# Side-chain preferences in a minibinder against TolA

The target is the cell envelope integrity protein TolA from Hyphomicrobiales, and the sequence used here may represent a single domain.

Target sequence: MNSVARWLAAAGMMLASAVHSSNAAELNTMNDVGTAIQACWTPPADAGTASVTLSFSFKRDGTLIGPPRPTAVKVEGDAKAKNSFVDAATTALQNCLPLTLSPKLAQGIAGKVFTLQFSSPK

Starting minibinder, 84 residues: QNFFFKKENYTEEDKEYLDNQLLITFKFFAGAPEKDKEEYADGLRELIGELKHAGGDVKEAFRQIREKDPKEFAEFMKEYLANQ

Here is the predicted structure of the unmutated complex.
Amino acid sequence: MNSVARWLAAAGMMLASAVHSSNAAELNTMNDVGTAIQACWTPPADAGTASVTLSFSFKRDGTLIGPPRPTAVKVEGDAKAKNSFVDAATTALQNCLPLTLSPKLAQGIAGKVFTLQFSSPK
Amino acid sequence: QNFFFKKENYTEEDKEYLDNQLLITFKFFAGAPEKDKEEYADGLRELIGELKHAGGDVKEAFRQIREKDPKEFAEFMKEYLANQ
Repeated sequence: MNSVARWLAAAGMMLASAVHSSNAAELNTMNDVGTAIQACWTPPADAGTASVTLSFSFKRDGTLIGPPRPTAVKVEGDAKAKNSFVDAATTALQNCLPLTLSPKLAQGIAGKVFTLQFSSPK
Repeated sequence: QNFFFKKENYTEEDKEYLDNQLLITFKFFAGAPEKDKEEYADGLRELIGELKHAGGDVKEAFRQIREKDPKEFAEFMKEYLANQ
């Protein structure tokens, strides 16, 4: 039953686990949007106490208008450490997209500026 | 993060939020590469419509934007008027 041929003949079953059915569900509120993005965020393991605030805007199709803009960076260390954390947050946001926005939500938020904080615990 | 969907009733705080959101979105329009300007212009159009519906002062909002960046305001108005 759990034979390799059906599910696990290759590591493909494990790799295919990245497919999320939640990507098909429509988001209806800005709380839903914030929750969906935060679910995509995994802080780097060795970042310590850190945060970055990104400002960004959506197209109606749930993708970004241009790159996110870091508007506050609270990361200890040199420029390399700061840039690495900003890059991690930017990558997490981009990998979360496109969001599946309800038509009404998409109309209400497209082209407007959204701000979200990405934090590492502590 | 007070994103509005077209409301039946707007408070004075809602009008202030719309004024500020219009200024911020215009700043993003002004700094955007040409390929992205239309998307921000669409957002600005929706914000202007919401401000009008709320009874806000669109002429004053335009004056403030023009004061900040006269060249980019002219570019925005070109697109705004073309999509009337």

The site on TolA includes helical residues around M30 and L105, strand residues such as S55, R69 and F114, and loops carrying K59, I65, K112 and V113. The binder faces it with an N-terminal loop and two helices. All structures and outcomes below are computed predictions, and none is an experimental measurement.

## The binder helices and target I65 and V113

The first design carries E39M, replacing a helix 2 glutamate that lies against target K59 and I65. It ranks far worse than the start, and the binder can no longer be placed reliably. Methionine could still offer nonpolar contact, so the lost negative charge near K59 is a plausible cause.

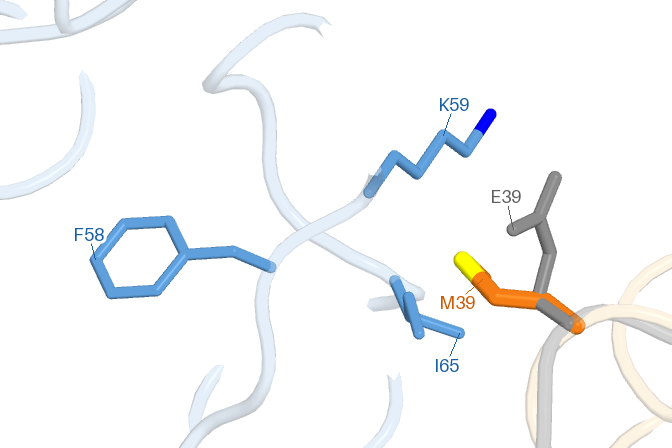
E39M is laid onto the earlier pose beside target F58, K59 and I65, with the old side chain gray, the new one orange and the target residues blue. In every panel, a dashed line is a polar contact in that particular model; some don't hold up in repeat predictions, and the text doesn't count them.

I24A and D36E together alter a helix 1 contact with target V113 and a helix 2 contact with target I65. The pair is predicted to strengthen binding greatly, and both mutations are carried forward in the best design so far. Each new residue keeps its partner, while binder T25 gains a hydrogen bond to the V113 backbone. The smaller alanine may let helix 1 settle closer, although the effects of the two mutations cannot be separated.

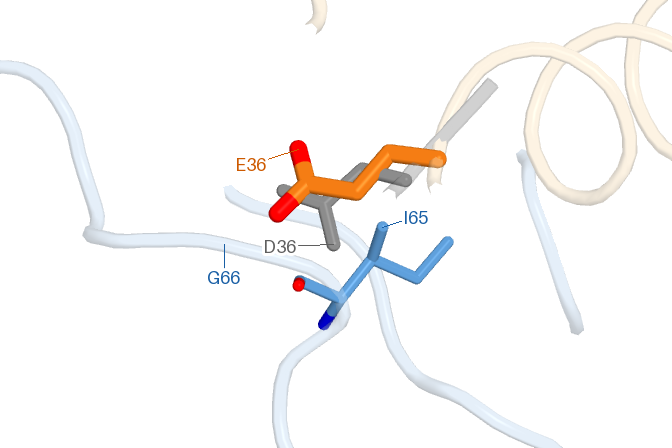
D36E is shown with target I65 and G66.

The next design combines E46N, at a helix 2 residue that grazes target K112, with D69Y, at a binder loop residue that has no lasting target contact. It is a far poorer predicted binder than the best design so far. No dependable binding geometry emerges, and the sparse original contacts do not explain why.

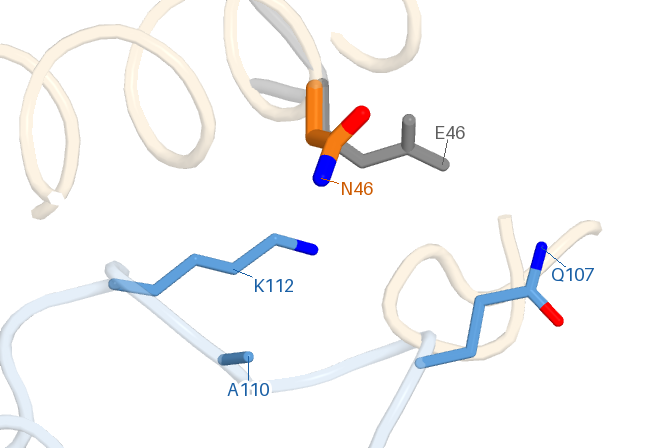
E46N is overlaid on the earlier pose near target Q107, A110 and K112.

E39F and Y40A change neighbouring helix 2 residues that both rest on target I65. The modelled interaction gets much weaker, and the binder's position becomes uncertain. Loss of the acid, loss of the tyrosine ring or both could be responsible.

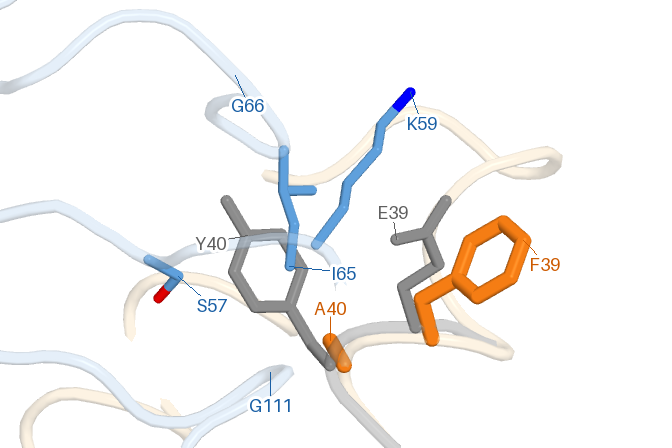
E39F and Y40A appear on the earlier pose with target S57, K59, I65, G66 and G111.

## Aromatic contacts and their neighbours

F5Y adds a hydroxyl to a loop ring that touches target L105 and G108, while F28W enlarges a helix 1 ring lying against target S55, R69 and V113. The combination ranks far worse and yields no well-defined complex. Either site may lack room for a larger, more polar ring.

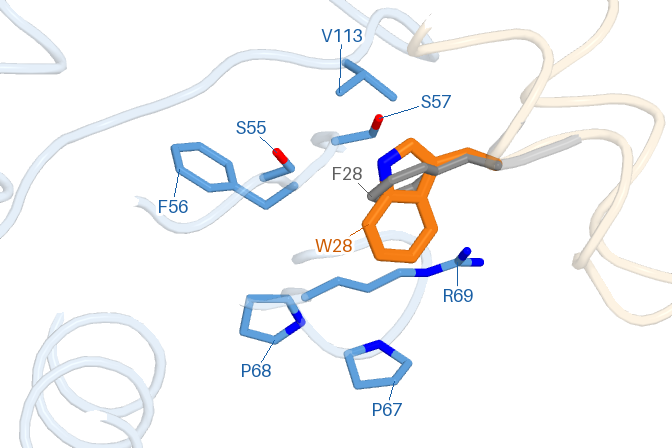
F28W is laid onto the earlier pose among target residues including S55, R69 and V113.

F3V shortens a binder loop residue that contacts target M30 and F114. The ranking is essentially unchanged, and F3 is retained. Valine makes no steady contact, but the adjacent binder F4 now lies against target L105, G108 and I109, which may compensate for the missing ring.

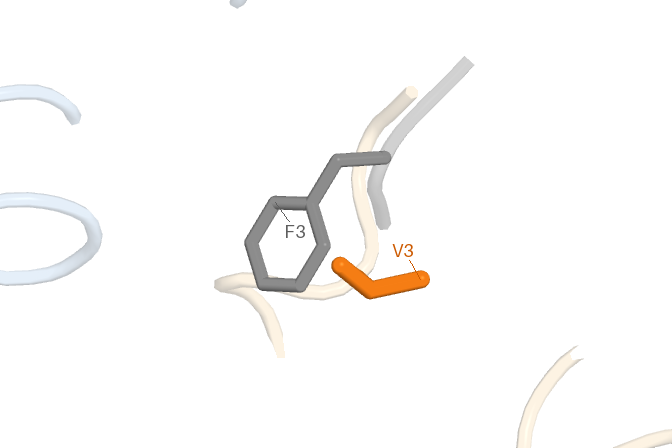
F3V is shown with the old binder laid onto the new pose, where no target residue is close enough to draw.

Q21E is paired with Y40I. Binder Q21 touches target K112 and hydrogen-bonds to the V113 backbone, while Y40 rests on target I65. These mutations are predicted to weaken binding sharply, leaving the binder without a reliable placement. Glutamate cannot donate a hydrogen bond as glutamine can, and isoleucine lacks tyrosine's ring and hydroxyl, so either could contribute.

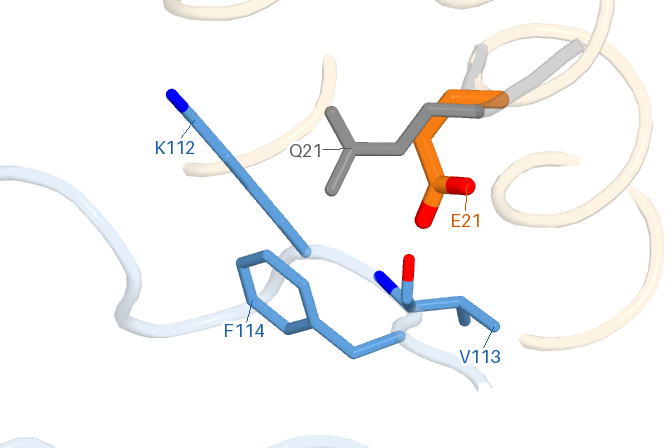
Q21E is superimposed on the earlier pose beside target K112, V113 and F114.

F3M and Y40N remove the rings that meet target M30 and F114 at one position and target I65 at the other. The result is a much poorer predicted binder with an unresolved pose. Because F3V is tolerated in this background, suspicion falls on Y40N, though the pair does not isolate it.

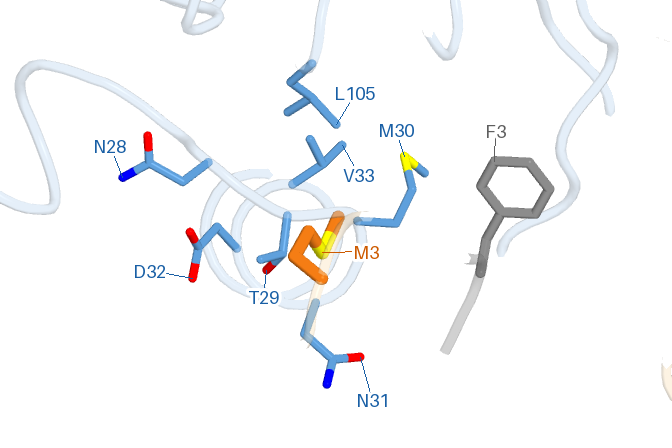
F3M is placed on the earlier pose near target residues including M30, V33 and L105.

## Helix 2 along the target loops

E39D shortens the acidic side chain that touches target I65 by one methylene group. This design ranks better and becomes the best design so far, adding E39D to I24A and D36E. Aspartate keeps the I65 contact. Elsewhere, binder F3 gains target V33 and G34, binder F5 gains target I109, and binder Q21 loses its packing against target K112. Taken with E39M, this suggests that the charge is useful and that a shorter acid lets the binder seat its N-terminal loop more fully.

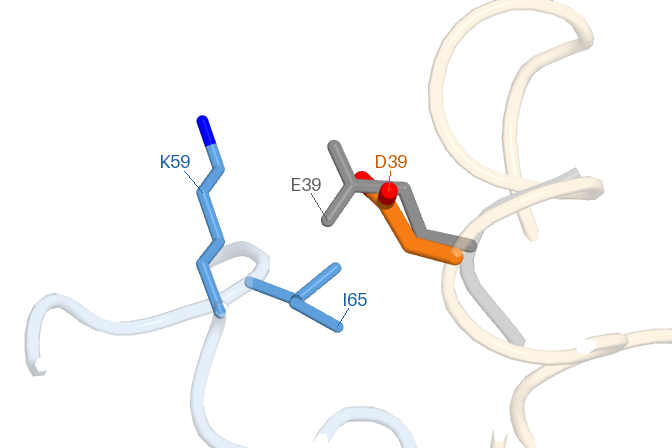
E39D is shown beside target K59 and I65.

L47F puts an aromatic ring in place of the leucine that lies along target K112. The modelled interaction becomes far weaker, with no trustworthy pose. Leucine probably suits the lysine's hydrocarbon stem in a space too tight for phenylalanine.

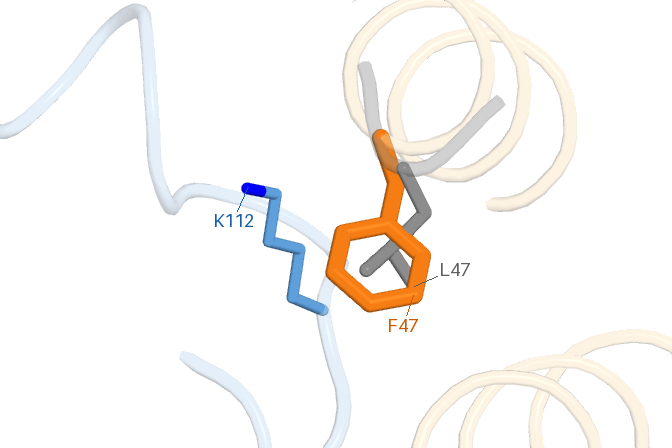
L47F is overlaid on the earlier pose next to target K112.

E46D shortens a glutamate that only brushes target Q107, G108 and K112. It ranks far worse. Aspartate still lightly touches Q107 and K112, so the contacts hardly account for so large a change. Reach may matter, since the earlier asparagine at this position is also shorter than glutamate.

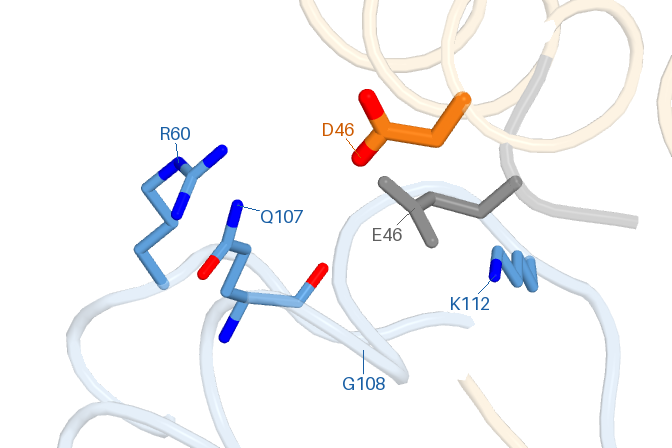
E46D appears with target R60, Q107, G108 and K112.

A24I restores the starting residue against target V113, while Y40S replaces a tyrosine that now both touches target I65 and hydrogen-bonds to its backbone. Binding is predicted to weaken greatly, and the complex is poorly defined. Renewed crowding at V113 and serine's short reach toward I65 are both plausible causes.

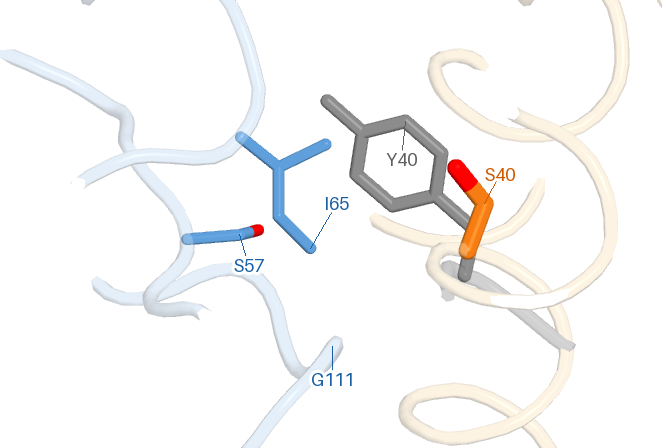
Y40S is laid onto the earlier pose with target S57, I65 and G111.

## Backbone hydrogen bonds and the N-terminal loop

Q21V replaces the helix 1 amide that hydrogen-bonds to the backbone of target V113. This design is a far poorer predicted binder. The pose shifts, and valine only skims target S57, G111 and V113. Binder F3 loses target V33, binder F5 loses target I109, and the salt bridge to target K112 passes from binder E50 to E46. The glutamine's hydrogen bond appears to help hold the wider interface in register.

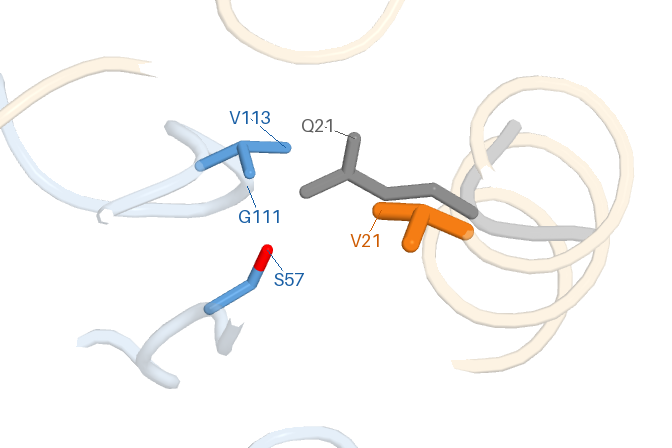
Q21V is shown near target S57, G111 and V113, with the old binder laid onto the new pose.

F5L exchanges the loop ring that covers target L105, G108 and I109 for a smaller aliphatic side chain. The modelled interaction gets weaker. The binder adopts a different pose in which leucine has no persistent target contact, suggesting that hydrophobicity alone cannot replace the ring's shape.

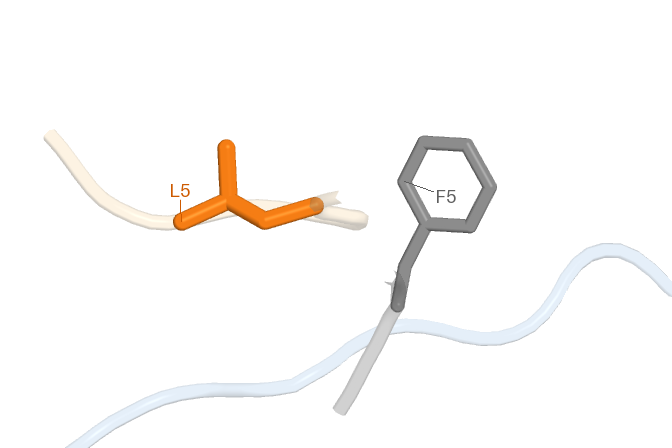
F5L is shown with the old binder laid onto the new pose and no target residue near enough to draw.

A24E introduces a charge where alanine meets target V113, and the accompanying D39G removes the side chain that meets target I65. The design ranks far worse. In a shifted pose, E24 grazes target I65 and G39 grazes target A110, G111 and K112. Binder Y40 gains target G111, but F3 loses target V33 and G34, and F5 loses target L105. A charge beside valine, the missing acid or a helix loosened by glycine could each play a part.

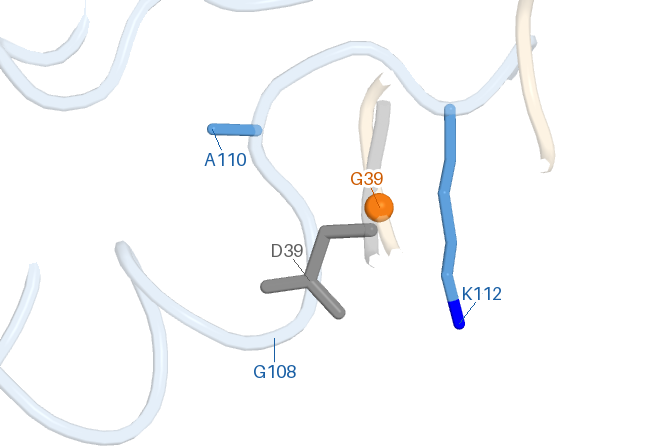
D39G appears near target G108, A110 and K112, with the old binder superimposed on the new pose.

Y40M, on its own, replaces the tyrosine that lies against target I65 and bonds to its backbone. It is predicted to weaken binding severely, and no convincing placement remains. A flexible nonpolar chain apparently cannot stand in for the ring and hydroxyl, which fits the results for all the paired mutations that remove Y40.

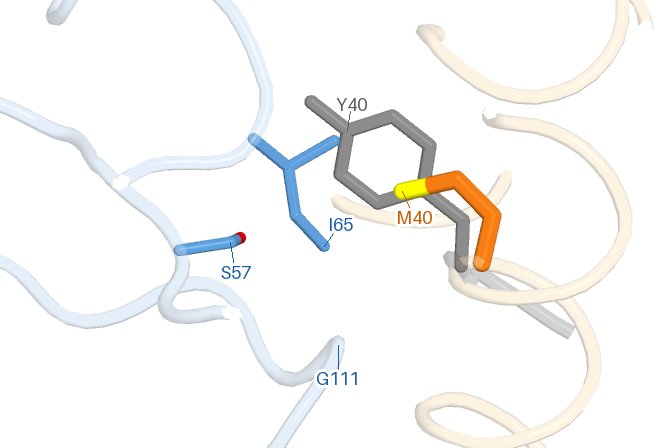
Y40M is overlaid on the earlier pose beside target S57, I65 and G111.

F3L alters the loop residue that now spans target M30, V33, G34, F56, F114 and T115. The design is a poorer predicted binder. Its pose differs, with leucine touching target M30, N31 and F114. The ring probably fills this broad patch better. The neutral result for F3V comes from a background without E39D, where F3 has less contact to lose and F4 may compensate.

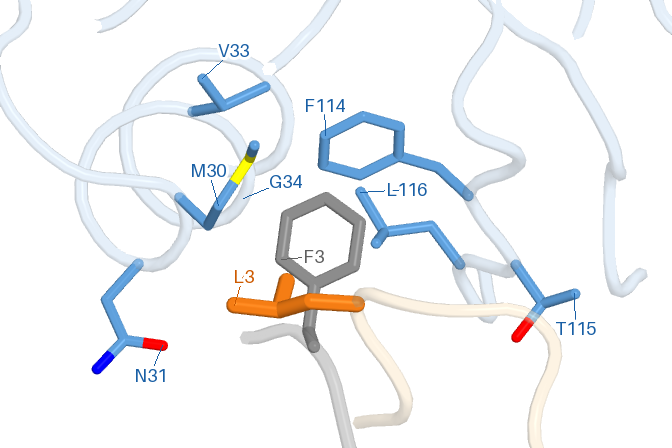
F3L is shown among target residues including M30, N31, V33, G34 and F114.

## The interface as a whole

The best design overall carries I24A, D36E and E39D, ranks far better than the start and has a confidently predicted interface.

Final sequence: QNFFFKKENYTEEDKEYLDNQLLATFKFFAGAPEKEKEDYADGLRELIGELKHAGGDVKEAFRQIREKDPKEFAEFMKEYLANQ

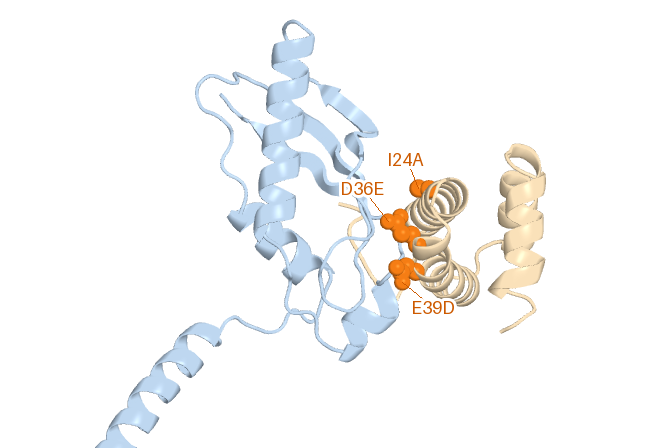
The whole final complex is shown with the target pale blue, the binder pale orange and the side chains changed by I24A, D36E and E39D as orange spheres.

In the binder's N-terminal loop, the predictions favor phenylalanine at positions 3 and 5, covering the target patches around M30 and F114 and around L105 and I109. On helix 1 they favor Q21 and T25 as hydrogen-bond partners for the target V113 backbone, with F28 against target S55, R69 and V113. A small residue at 24 and glutamate at 36 are favored as a pair.

On helix 2, the preferred arrangement places a short acid at 39 and tyrosine at 40 against target I65, while L47 and the E50 salt bridge engage target K112. Glutamate is preferred at 46 despite its marginal contacts. The predictions argue most clearly against replacing Y40, removing the amide at 21 or the acid at 39, shortening E46, and putting a bulky ring at 47.